# A minibinder against a TIGR03899 family protein

The binder covered a mostly helical surface of a TIGR03899 family protein from Moritella, where nonpolar side chains lay among glutamines, basic residues and a histidine.

Target sequence: MSGNNTNINKVESNILNSIQQLRKVSKDRGIDGMLTVNKHTTFEHRAIQRVNQEQIKQQQNLESIVVRANNFCDDVTSEVIDPDWLSAFMSMAKDISGPHMQTLWGKIFALELSHSGSFSVKSLRTLNQMTQREAQMFQVACNLSSQVGYDTNRKIILNCQNTNKSFLLFNKPQFKSINLGRHKLPYSSFLTLSELGLIHNNELEMVNLPRDKDLPINYGEEKLTVKVKNRSSRMKYYRFTNIGDELAKLIPHENNHEYFSELTSHLHNAFYF

Starting binder, 67 residues: MSDKKDEFGLTTPEDDMKVYLQMVGNTDSPKDKRSIGQMARDFLEEYPDDKPARKLYKEIASIVLAS

This is the structural model for those sequences.
């Protein structure tokens, strides 16, 4: 009898919560007109009120984003923004109500004002379509990324090795790729980011690096200058797409010390530093 | 001293509440002040344990009530 009482209360609570939620959501959106007897309004009247309320909320969202953008602006000379870009930006930004996303969209606006062309419309669309979970996956990928050489697009370095014959005799488990899954980026998350167009699906390999030149490798605040040990030095990585690299500009790098430790171990296989 | 930045590492709850404080200070409209006050209140309900954000909300609420 007492166990059934708990189940009965849960069922009744869920029913009331769903009805309460439906009525609240419907009222907030101005679509609750047929849930009660309505003596004084018509569909037309209620539609006008709904559109007006939507426009007011959209204005509040845009103005909040502009205030946030103002806080990111510096005294640098601005560039002319493409009107078509601005139209696309506003059409998406007007419906961004979460403060965290508003800050991100504010930063986008400020950066575009500083340097026109910083964010493609395709990057805006990609950001607008990402869920919170997908954004968290992308943050993790950014925290595993490095800037290598003079290529602007970020890379997630998977391994470094030396394929010289004498080195191959000692190339045992130490030359395995870094397991991104151990660093909160399992393969399923990687596939999701690749399908979003943020990271290229293919592993790439950097070979034939010049022996007489320093190669900068920047992992967050860790700045390394490395030199190739020999012509057999190689680096495998995933490269961010242009969309991924543009969106990465918005996210401060948070160092993963375990990943960086593995990264430096791999770098020693192929580089002096 | 807010504890935790958002999922992108950009803002704390205190930072977001400062935006609402700035907005409420930039209008003479009591109607707009009430709207901003409601935005700040809705935000604080997502971070009920953040003392710096709660302190700023009390300042915002005082401005709204004085209007």
């Amino acid at each position: 009898m007492s166990g059934n009482n708990t189940n009965i209360n849960k069922v009744e609570s869920n029913i009331l919560n769903s009805i309460q939620q439906l009525r609240k959501v419907s009222k907030d959106r101005g679509i609750d007109g047929m849930l009660t007897v309505n003596k004084h309004t018509t569909f037309e009247h209620r539609a006008i009120q709904r559109v007006n309320q939507e426009q007011i909320k959209q204005q509040q969202n845009l103005e909040s984003i502009v205030v946030r953008a103002n806080n990111f602006c510096d005294d640098v000379t601005s560039e002319v923004i493409d009107p078509d870009w601005l139209s696309a930006f506003m059409s998406m930004a007007k419906d961004i109500s979460g403060p965290h996303m508003q800050t991100l969209w504010g930063k986008i606006f400020a950066l575009e004002l500083s340097h026109s062309g910083s964010f493609s419309v395709k990057s805006l669309r990609t950001l607008n379509q990402m869920t919170q979970r997908e954004a968290q996956m992308f943050q993790v990928a950014c925290n595993l990324s490095s800037q290598v050489g003079y290529d602007t697009n970020r890379k997630i370095i998977l391994n470094c090795q030396n394929t010289n014959k004498s080195f191959l005799l000692f190339n045992k488990p130490q030359f395995k790729s870094i397991n991104l899954g151990r660093h909160k980026l399992p393969y399923s998350s990687f596939l999701t980011l690749s399908e979003l167009g943020l990271i290229h699906n293919n592993e790439l390999e950097m070979v034939n690096l010049p022996r007489d030149k320093d190669l900068p490798i920047n992992y967050g605040e860790e700045k390394l200058t490395v030199k190739v040990k020999n012509r057999s030095s190689r680096m495998k990585y995933y490269r961010f797409t242009n969309i991924g690299d543009e969106l990465a500009k918005l996210i401060p790098h948070e160092n993963n010390h375990e990943y960086f430790s593995e990264l430096t171990s791999h770098l020693h296989n192929a580089f002096y530093f | 001293m807010s504890d935790k930045k958002d999922e992108f590492g950009l803002t704390t709850p205190e930072d977001d509440m400062k935006v609402y404080l700035q907005m409420v200070g930039n209008t003479d409209s009591p109607k707009d002040k009430r709207s901003i006050g409601q935005m700040a209140r809705d935000f604080l309900e997502e971070y009920p344990d953040d003392k710096p954000a709660r302190k700023l909300y009390k300042e915002i609420a005082s401005i709204v009530l004085a209007s």

A binder loop lay across target His100, Leu104, Ala135 and Ile251. The binder's first helix met target Val67 and Arg68, and its second reached target Gln60 and Pro99. All structures were computer models, and effects on binding were predicted from them rather than measured. Each round was compared with the working design, the best so far, and its mutations were kept only where stated.

## The binder loop and its neighbors

Round 1 put tyrosine in place of Phe8 and methionine in place of Phe43, and predicted binding was weaker. Phe8 had nestled against target Met101, Leu104, Ala135 and Ile251, whereas tyrosine touched only His100. Position 43 still met target Pro99. The added hydroxyl may have suited the nonpolar patch poorly, though neither mutation was tested alone.

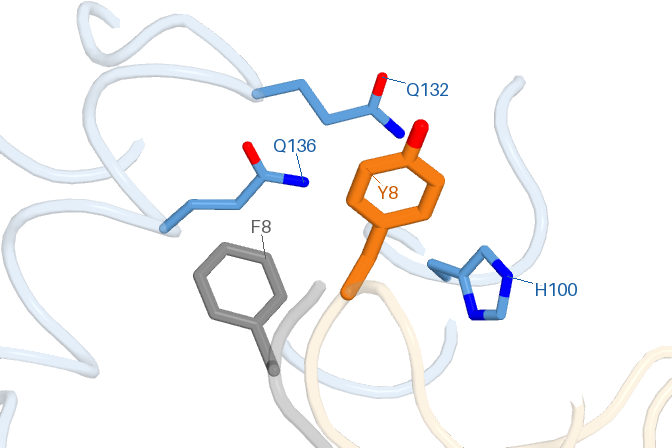
Tyrosine (orange) in place of Phe8 (gray), with target His100, Gln132 and Gln136 (blue) and the old binder laid onto the new pose. Here and below, any dashes link polar atoms that lie close in one sampled model; only those that persist from model to model count as bonds in the text.

With alanine in place of Asp6 in round 2, the modelled interaction got weaker. Aspartate had rested against target His100; alanine found no lasting partner, and the binder shifted. A polar side chain here may have helped position the loop.

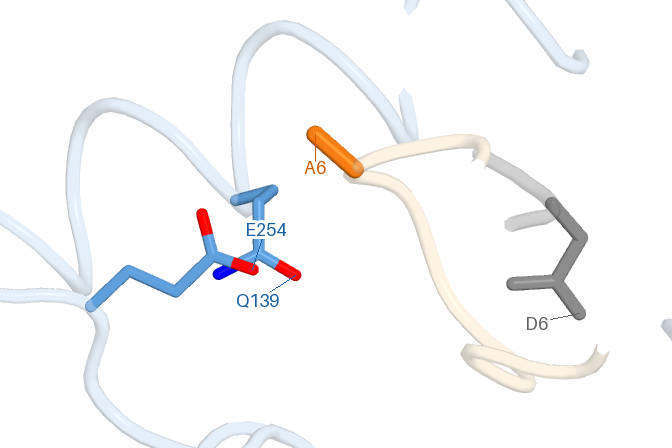
Alanine in place of Asp6, with target Gln139 and Glu254 and the old binder overlaid on the new pose.

Round 3 combined tryptophan in place of Gly9 with histidine in place of Gln22, and the predicted effect was negative. Glycine had only grazed target Pro252, while tryptophan reached Leu104, Ala135, Gln136 and Ile251. However, the binder moved, separating its Asp6 from target His100 and its Leu10 from target Thr103 and Leu104. Position 22 stayed against target Val67. The bulky ring may have displaced its neighbors.

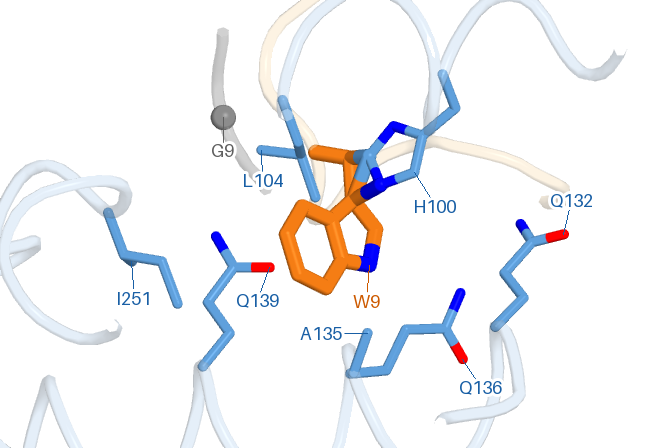
Tryptophan in place of Gly9, with target Leu104, Ala135, Gln136 and Ile251.

Proline in place of Glu7 and arginine in place of Ser35 left predicted binding about the same in round 4. Position 7 traded its hydrogen bond to target His100 for contact with Gln132 and a backbone hydrogen bond to Gln139. On the second helix, arginine lay against target Ile56 and Gln60, where serine had hardly reached. Gains and losses may have cancelled.

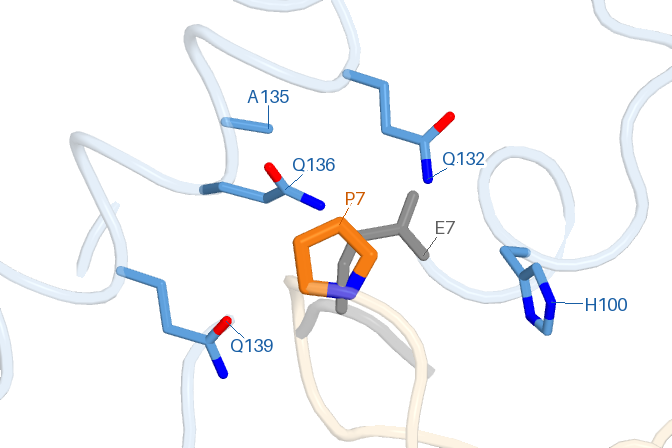
Proline in place of Glu7, with target His100, Gln132 and Gln139.

Round 5 introduced asparagine in place of Asp6 and tryptophan in place of Glu7. Predicted binding was stronger, and both were kept. Asparagine hydrogen-bonded to target His100, as Glu7 had, while tryptophan spread over target His100, Met101, Leu104, Thr131, Gln132 and Ala135. The pair plausibly buried more surface without leaving the histidine unpartnered, but their contributions were not separated.

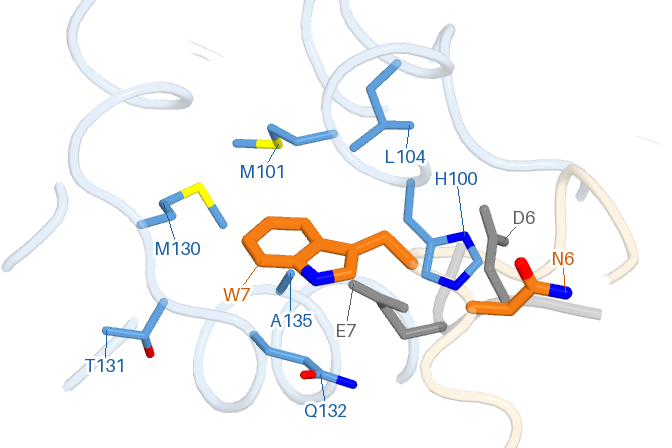
Tryptophan in place of Glu7 and asparagine in place of Asp6, with target His100, Met101, Leu104 and Gln132.

## The first helix and the loop's aromatic residues

In round 6, methionine in place of Val19 weakened the modelled interaction. Valine had touched target Val67 and Arg68; methionine retained only Arg68, and binder Gln22 lost a hydrogen bond to target Asn71. A compact, branched side chain may have fitted this helix face better than a long, flexible one.

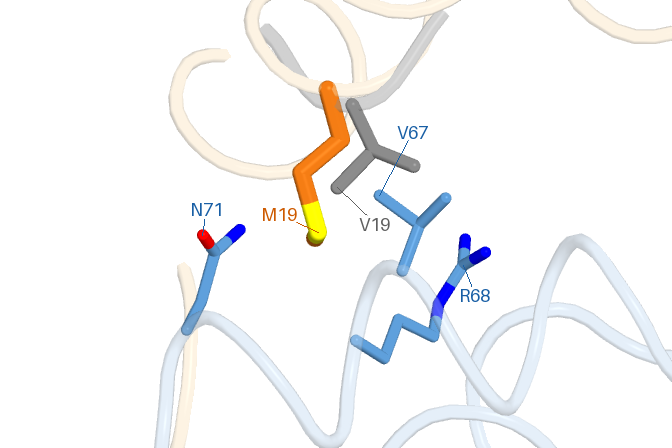
Methionine in place of Val19, with target Val67, Arg68 and Asn71.

Round 7 tried phenylalanine in place of Trp7 and isoleucine in place of Val19, with a roughly neutral predicted effect. The smaller ring covered much the same target surface, exchanging Thr131 for Gln136, and isoleucine preserved valine's contacts. Conserving the aromatic and branched shapes probably limited the change.

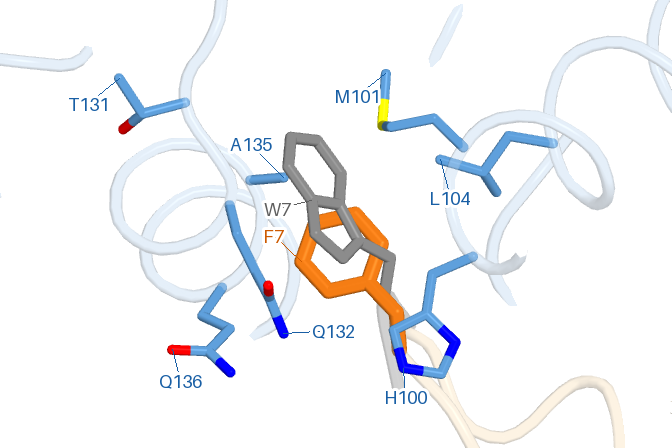
Phenylalanine in place of Trp7, with target Met101, Leu104, Thr131 and Gln136.

Leucine in place of Phe8 made little difference to predicted binding in round 8. Phenylalanine had contacted target Leu104, Ala135, Gln139, Leu250 and Ile251, while leucine kept only Leu104 and lost the backbone hydrogen bond to Gln139. The contacts did not explain this tolerance.

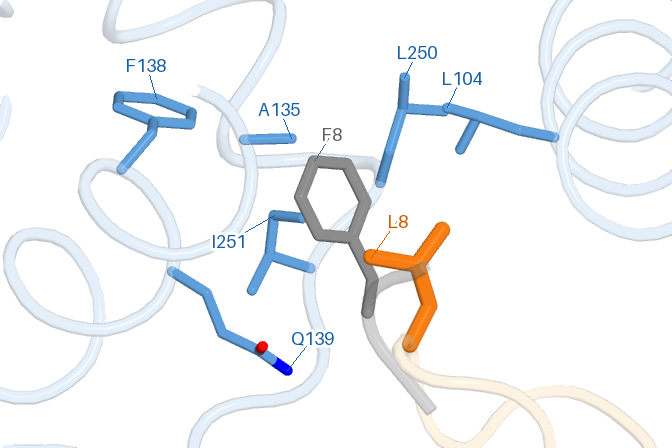
Leucine in place of Phe8, with target Leu104, Ala135, Gln139, Leu250 and Ile251.

## Around target Arg68, His100 and Gln60

Round 9 placed glutamate in place of Asp16 on the first helix, and the modelled interaction got stronger. Both acids formed a salt bridge with target Arg68. Aspartate had also hydrogen-bonded to target His100, whereas glutamate lay along Pro99 and His100 and hydrogen-bonded to Thr103, probably thanks to its extra methylene. Binder Thr11 gained a hydrogen bond to target His100, and binder Trp7 exchanged target His100 and Leu104 for Leu127 and Met130. Glu16 joined the working design.

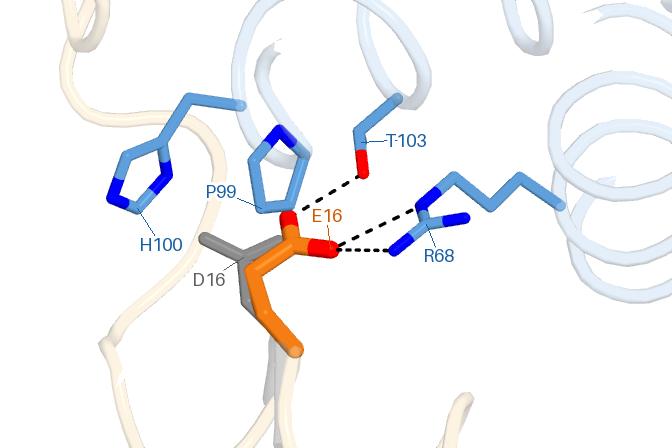
Glutamate in place of Asp16, with target Arg68, Pro99, His100 and Thr103.

With threonine in place of Lys4 and leucine in place of Glu16, round 10 gave far weaker predicted binding. Leucine still touched target Pro99 and His100 but could form neither the Arg68 salt bridge nor the Thr103 hydrogen bond. In the loop, Lys4 had merely brushed target Gln132 and threonine made no stable contact, so losing the acid was the likelier cause.

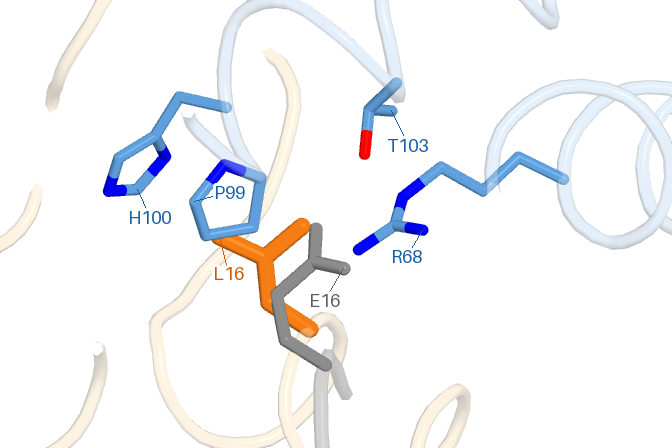
Leucine in place of Glu16, with target Arg68, Pro99, His100 and Thr103.

In round 11, arginine in place of Met39 left the modelled interaction essentially unchanged. This second-helix position went from resting against target Gln60 to hydrogen-bonding with Gln60 and Asn61. Such bonds compete with water, which may explain the lack of gain.

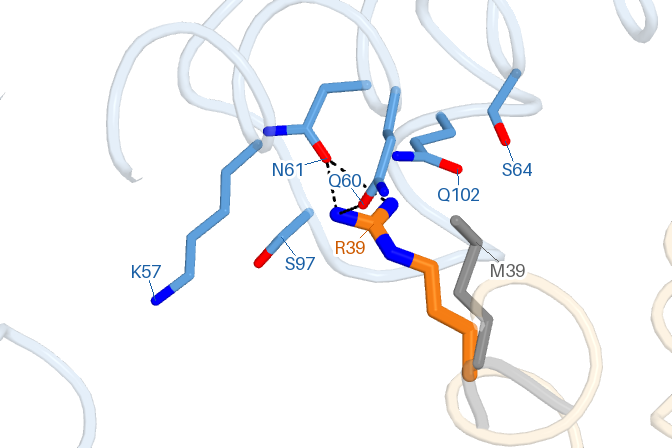
Arginine in place of Met39, with target Gln60, Asn61 and Ser64.

Round 12 brought serine in place of Thr11 and isoleucine in place of Tyr20. The predicted effect was positive, and both were carried forward. Serine kept the loop's hydrogen bond to target His100 but no longer touched Thr103. On the first helix, tyrosine had leaned on target Pro99, while isoleucine only skimmed Arg68. Binder Trp7 regained target Leu104. Smaller side chains may have let the loop settle, though the contacts offered no clear explanation.

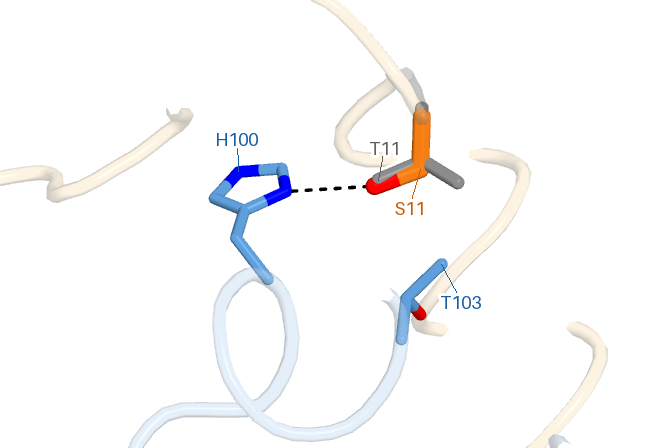
Serine in place of Thr11, with target His100 and Thr103.

Alanine in place of Ser11 and lysine in place of Glu16 made predicted binding far weaker in round 13. The variant could not be placed reliably on the target, so its contacts were unknown. Alanine lacked the hydroxyl that could bond to target His100, and lysine put a positive charge where glutamate had paired with target Arg68. Either could have contributed.

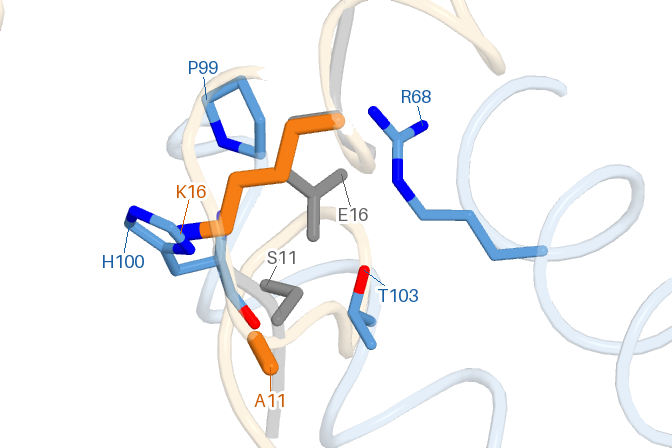
Lysine in place of Glu16 and alanine in place of Ser11, laid onto the earlier design's pose, with target Arg68, His100 and Thr103.

## The patch around target Leu104

Round 14 tested lysine in place of Leu10, and the modelled interaction got much weaker. Leucine had sat against target Leu104, Lys107 and Pro252. Lysine met target His100 instead, the binder shifted, and its Phe8 left target Gln139 and Leu250. Repulsion from target Lys107 and lost nonpolar packing were both plausible causes.

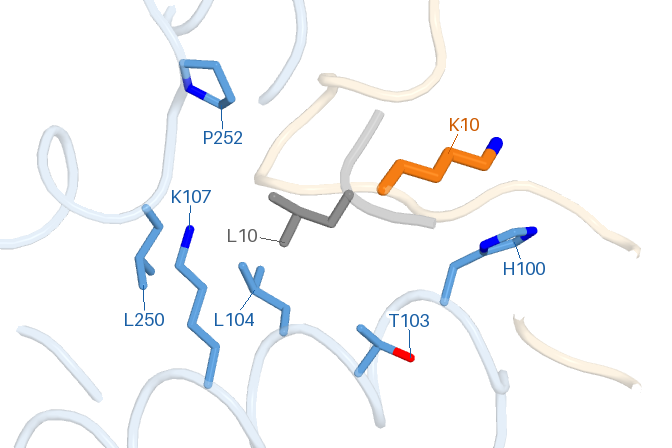
Lysine in place of Leu10, with target His100, Leu104, Lys107 and Pro252.

In round 15, aspartate in place of Leu10 had a strongly negative predicted effect. Of leucine's target partners, aspartate kept just a faint touch on Leu104. Binder Asn6 also lost its hydrogen bond to target His100, and binder Trp7 came off target Leu104. Since both charges fared badly, the site appeared to depend on hydrophobic packing despite the nearby target lysine.

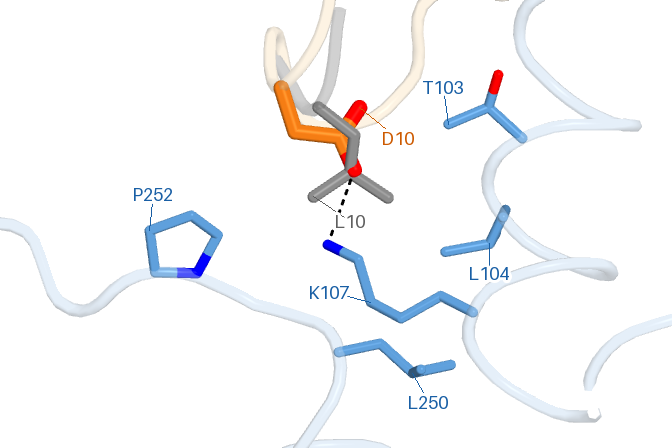
Aspartate in place of Leu10, with target Leu104, Lys107 and Pro252.

Round 16 paired isoleucine in place of Phe8 with glutamine in place of Phe43; predicted binding was far weaker. Phe8's broad contact shrank to target Leu104 and a backbone hydrogen bond to Gln139, and binder Trp7 lost target Leu127 and Met130. Glutamine kept target Pro99 but not His100. Because leucine had been tolerated at position 8, ring loss alone seemed insufficient. Isoleucine's branching near the backbone, or glutamine's polarity, may have mattered.

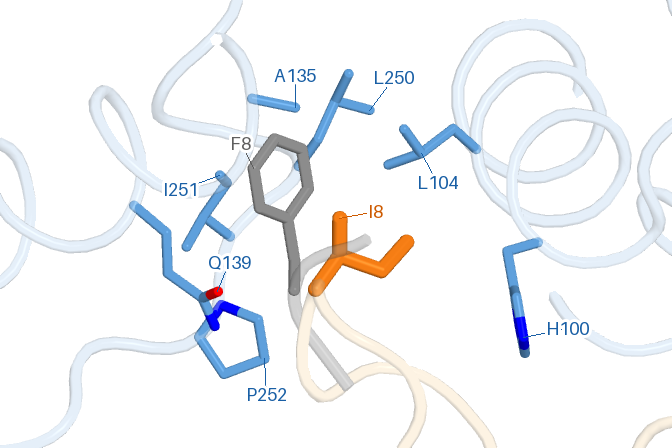
Isoleucine in place of Phe8, with target Leu104, Ala135, Gln139 and Ile251.

## The helices beside target Pro99

Isoleucine in place of Phe43, in round 17, left predicted binding about level. Phenylalanine had touched target Pro99 and His100, and isoleucine retained only Pro99. A nonpolar contact with the proline apparently sufficed without an aromatic ring.

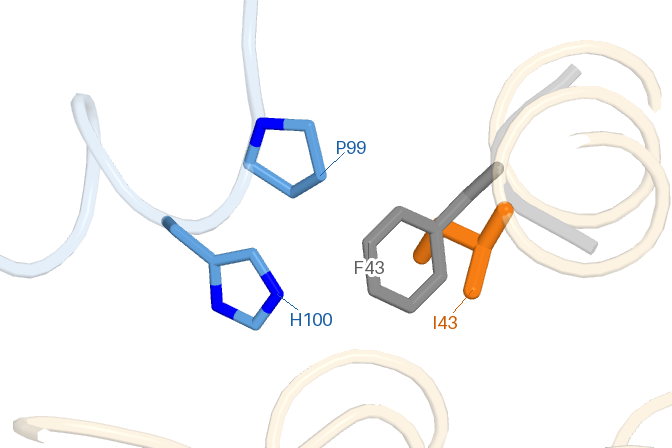
Isoleucine in place of Phe43, with target Pro99 and His100.

Round 18 used isoleucine in place of Glu16 and phenylalanine in place of Gln22, and the modelled interaction got weaker. Isoleucine stayed against target Pro99 and His100 but gave up the Arg68 salt bridge and Thr103 hydrogen bond. Position 22 swapped its hydrogen bond to target Asn71 for contact with Val67. The new packing seemingly did not repay the lost polar bonds.

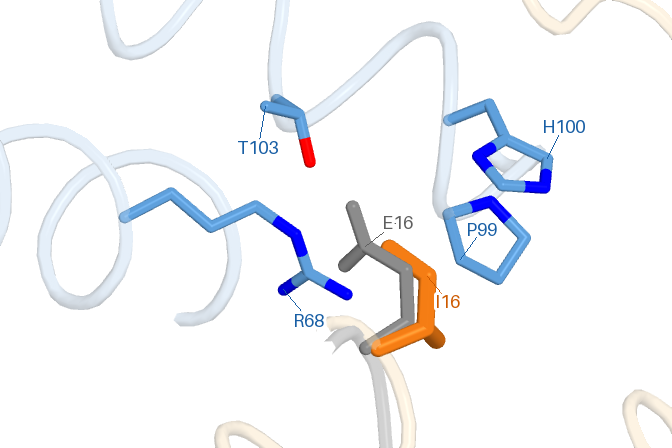
Isoleucine in place of Glu16, with target Arg68, Pro99, His100 and Thr103.

## The whole interface

The best design came from round 12 and carried Asn6, Trp7, Ser11, Glu16 and Ile20. Its predicted binding was far stronger than the starting binder's, and its interface was modelled with confidence.

Final sequence: MSDKKNWFGLSTPEDEMKVILQMVGNTDSPKDKRSIGQMARDFLEEYPDDKPARKLYKEIASIVLAS

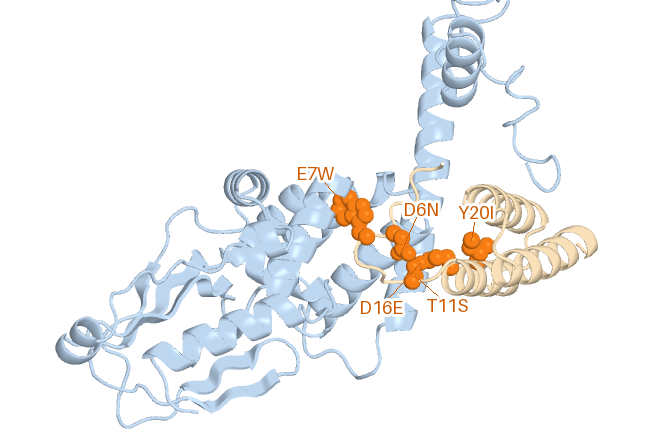
The final complex, with the target pale blue, the binder pale orange and side chains that differ from the start as orange spheres.

The predictions favored a hydrophobic binder loop over the patch around target Leu104. That meant an aromatic residue at position 7, phenylalanine or leucine at 8, and leucine at 10. Beside it, they favored hydrogen-bonding partners for target His100, supplied by binder Asn6, Ser11 and Tyr47. The clearest isolated gain was glutamate at binder position 16, which reached both target Arg68 and Thr103. On the binder's helices, valine or isoleucine suited position 19, phenylalanine or isoleucine suited 43, and 39 accepted methionine or arginine.

The predictions disfavored either charge at binder position 10, alanine at 6 and methionine at 19. Every variant lacking an acid at 16 also fared worse, as did those with tyrosine or isoleucine at 8 or tryptophan at 9, although each carried a second mutation. Overall, the models favored added packing when the loop stayed seated and target His100 and Arg68 kept their polar partners.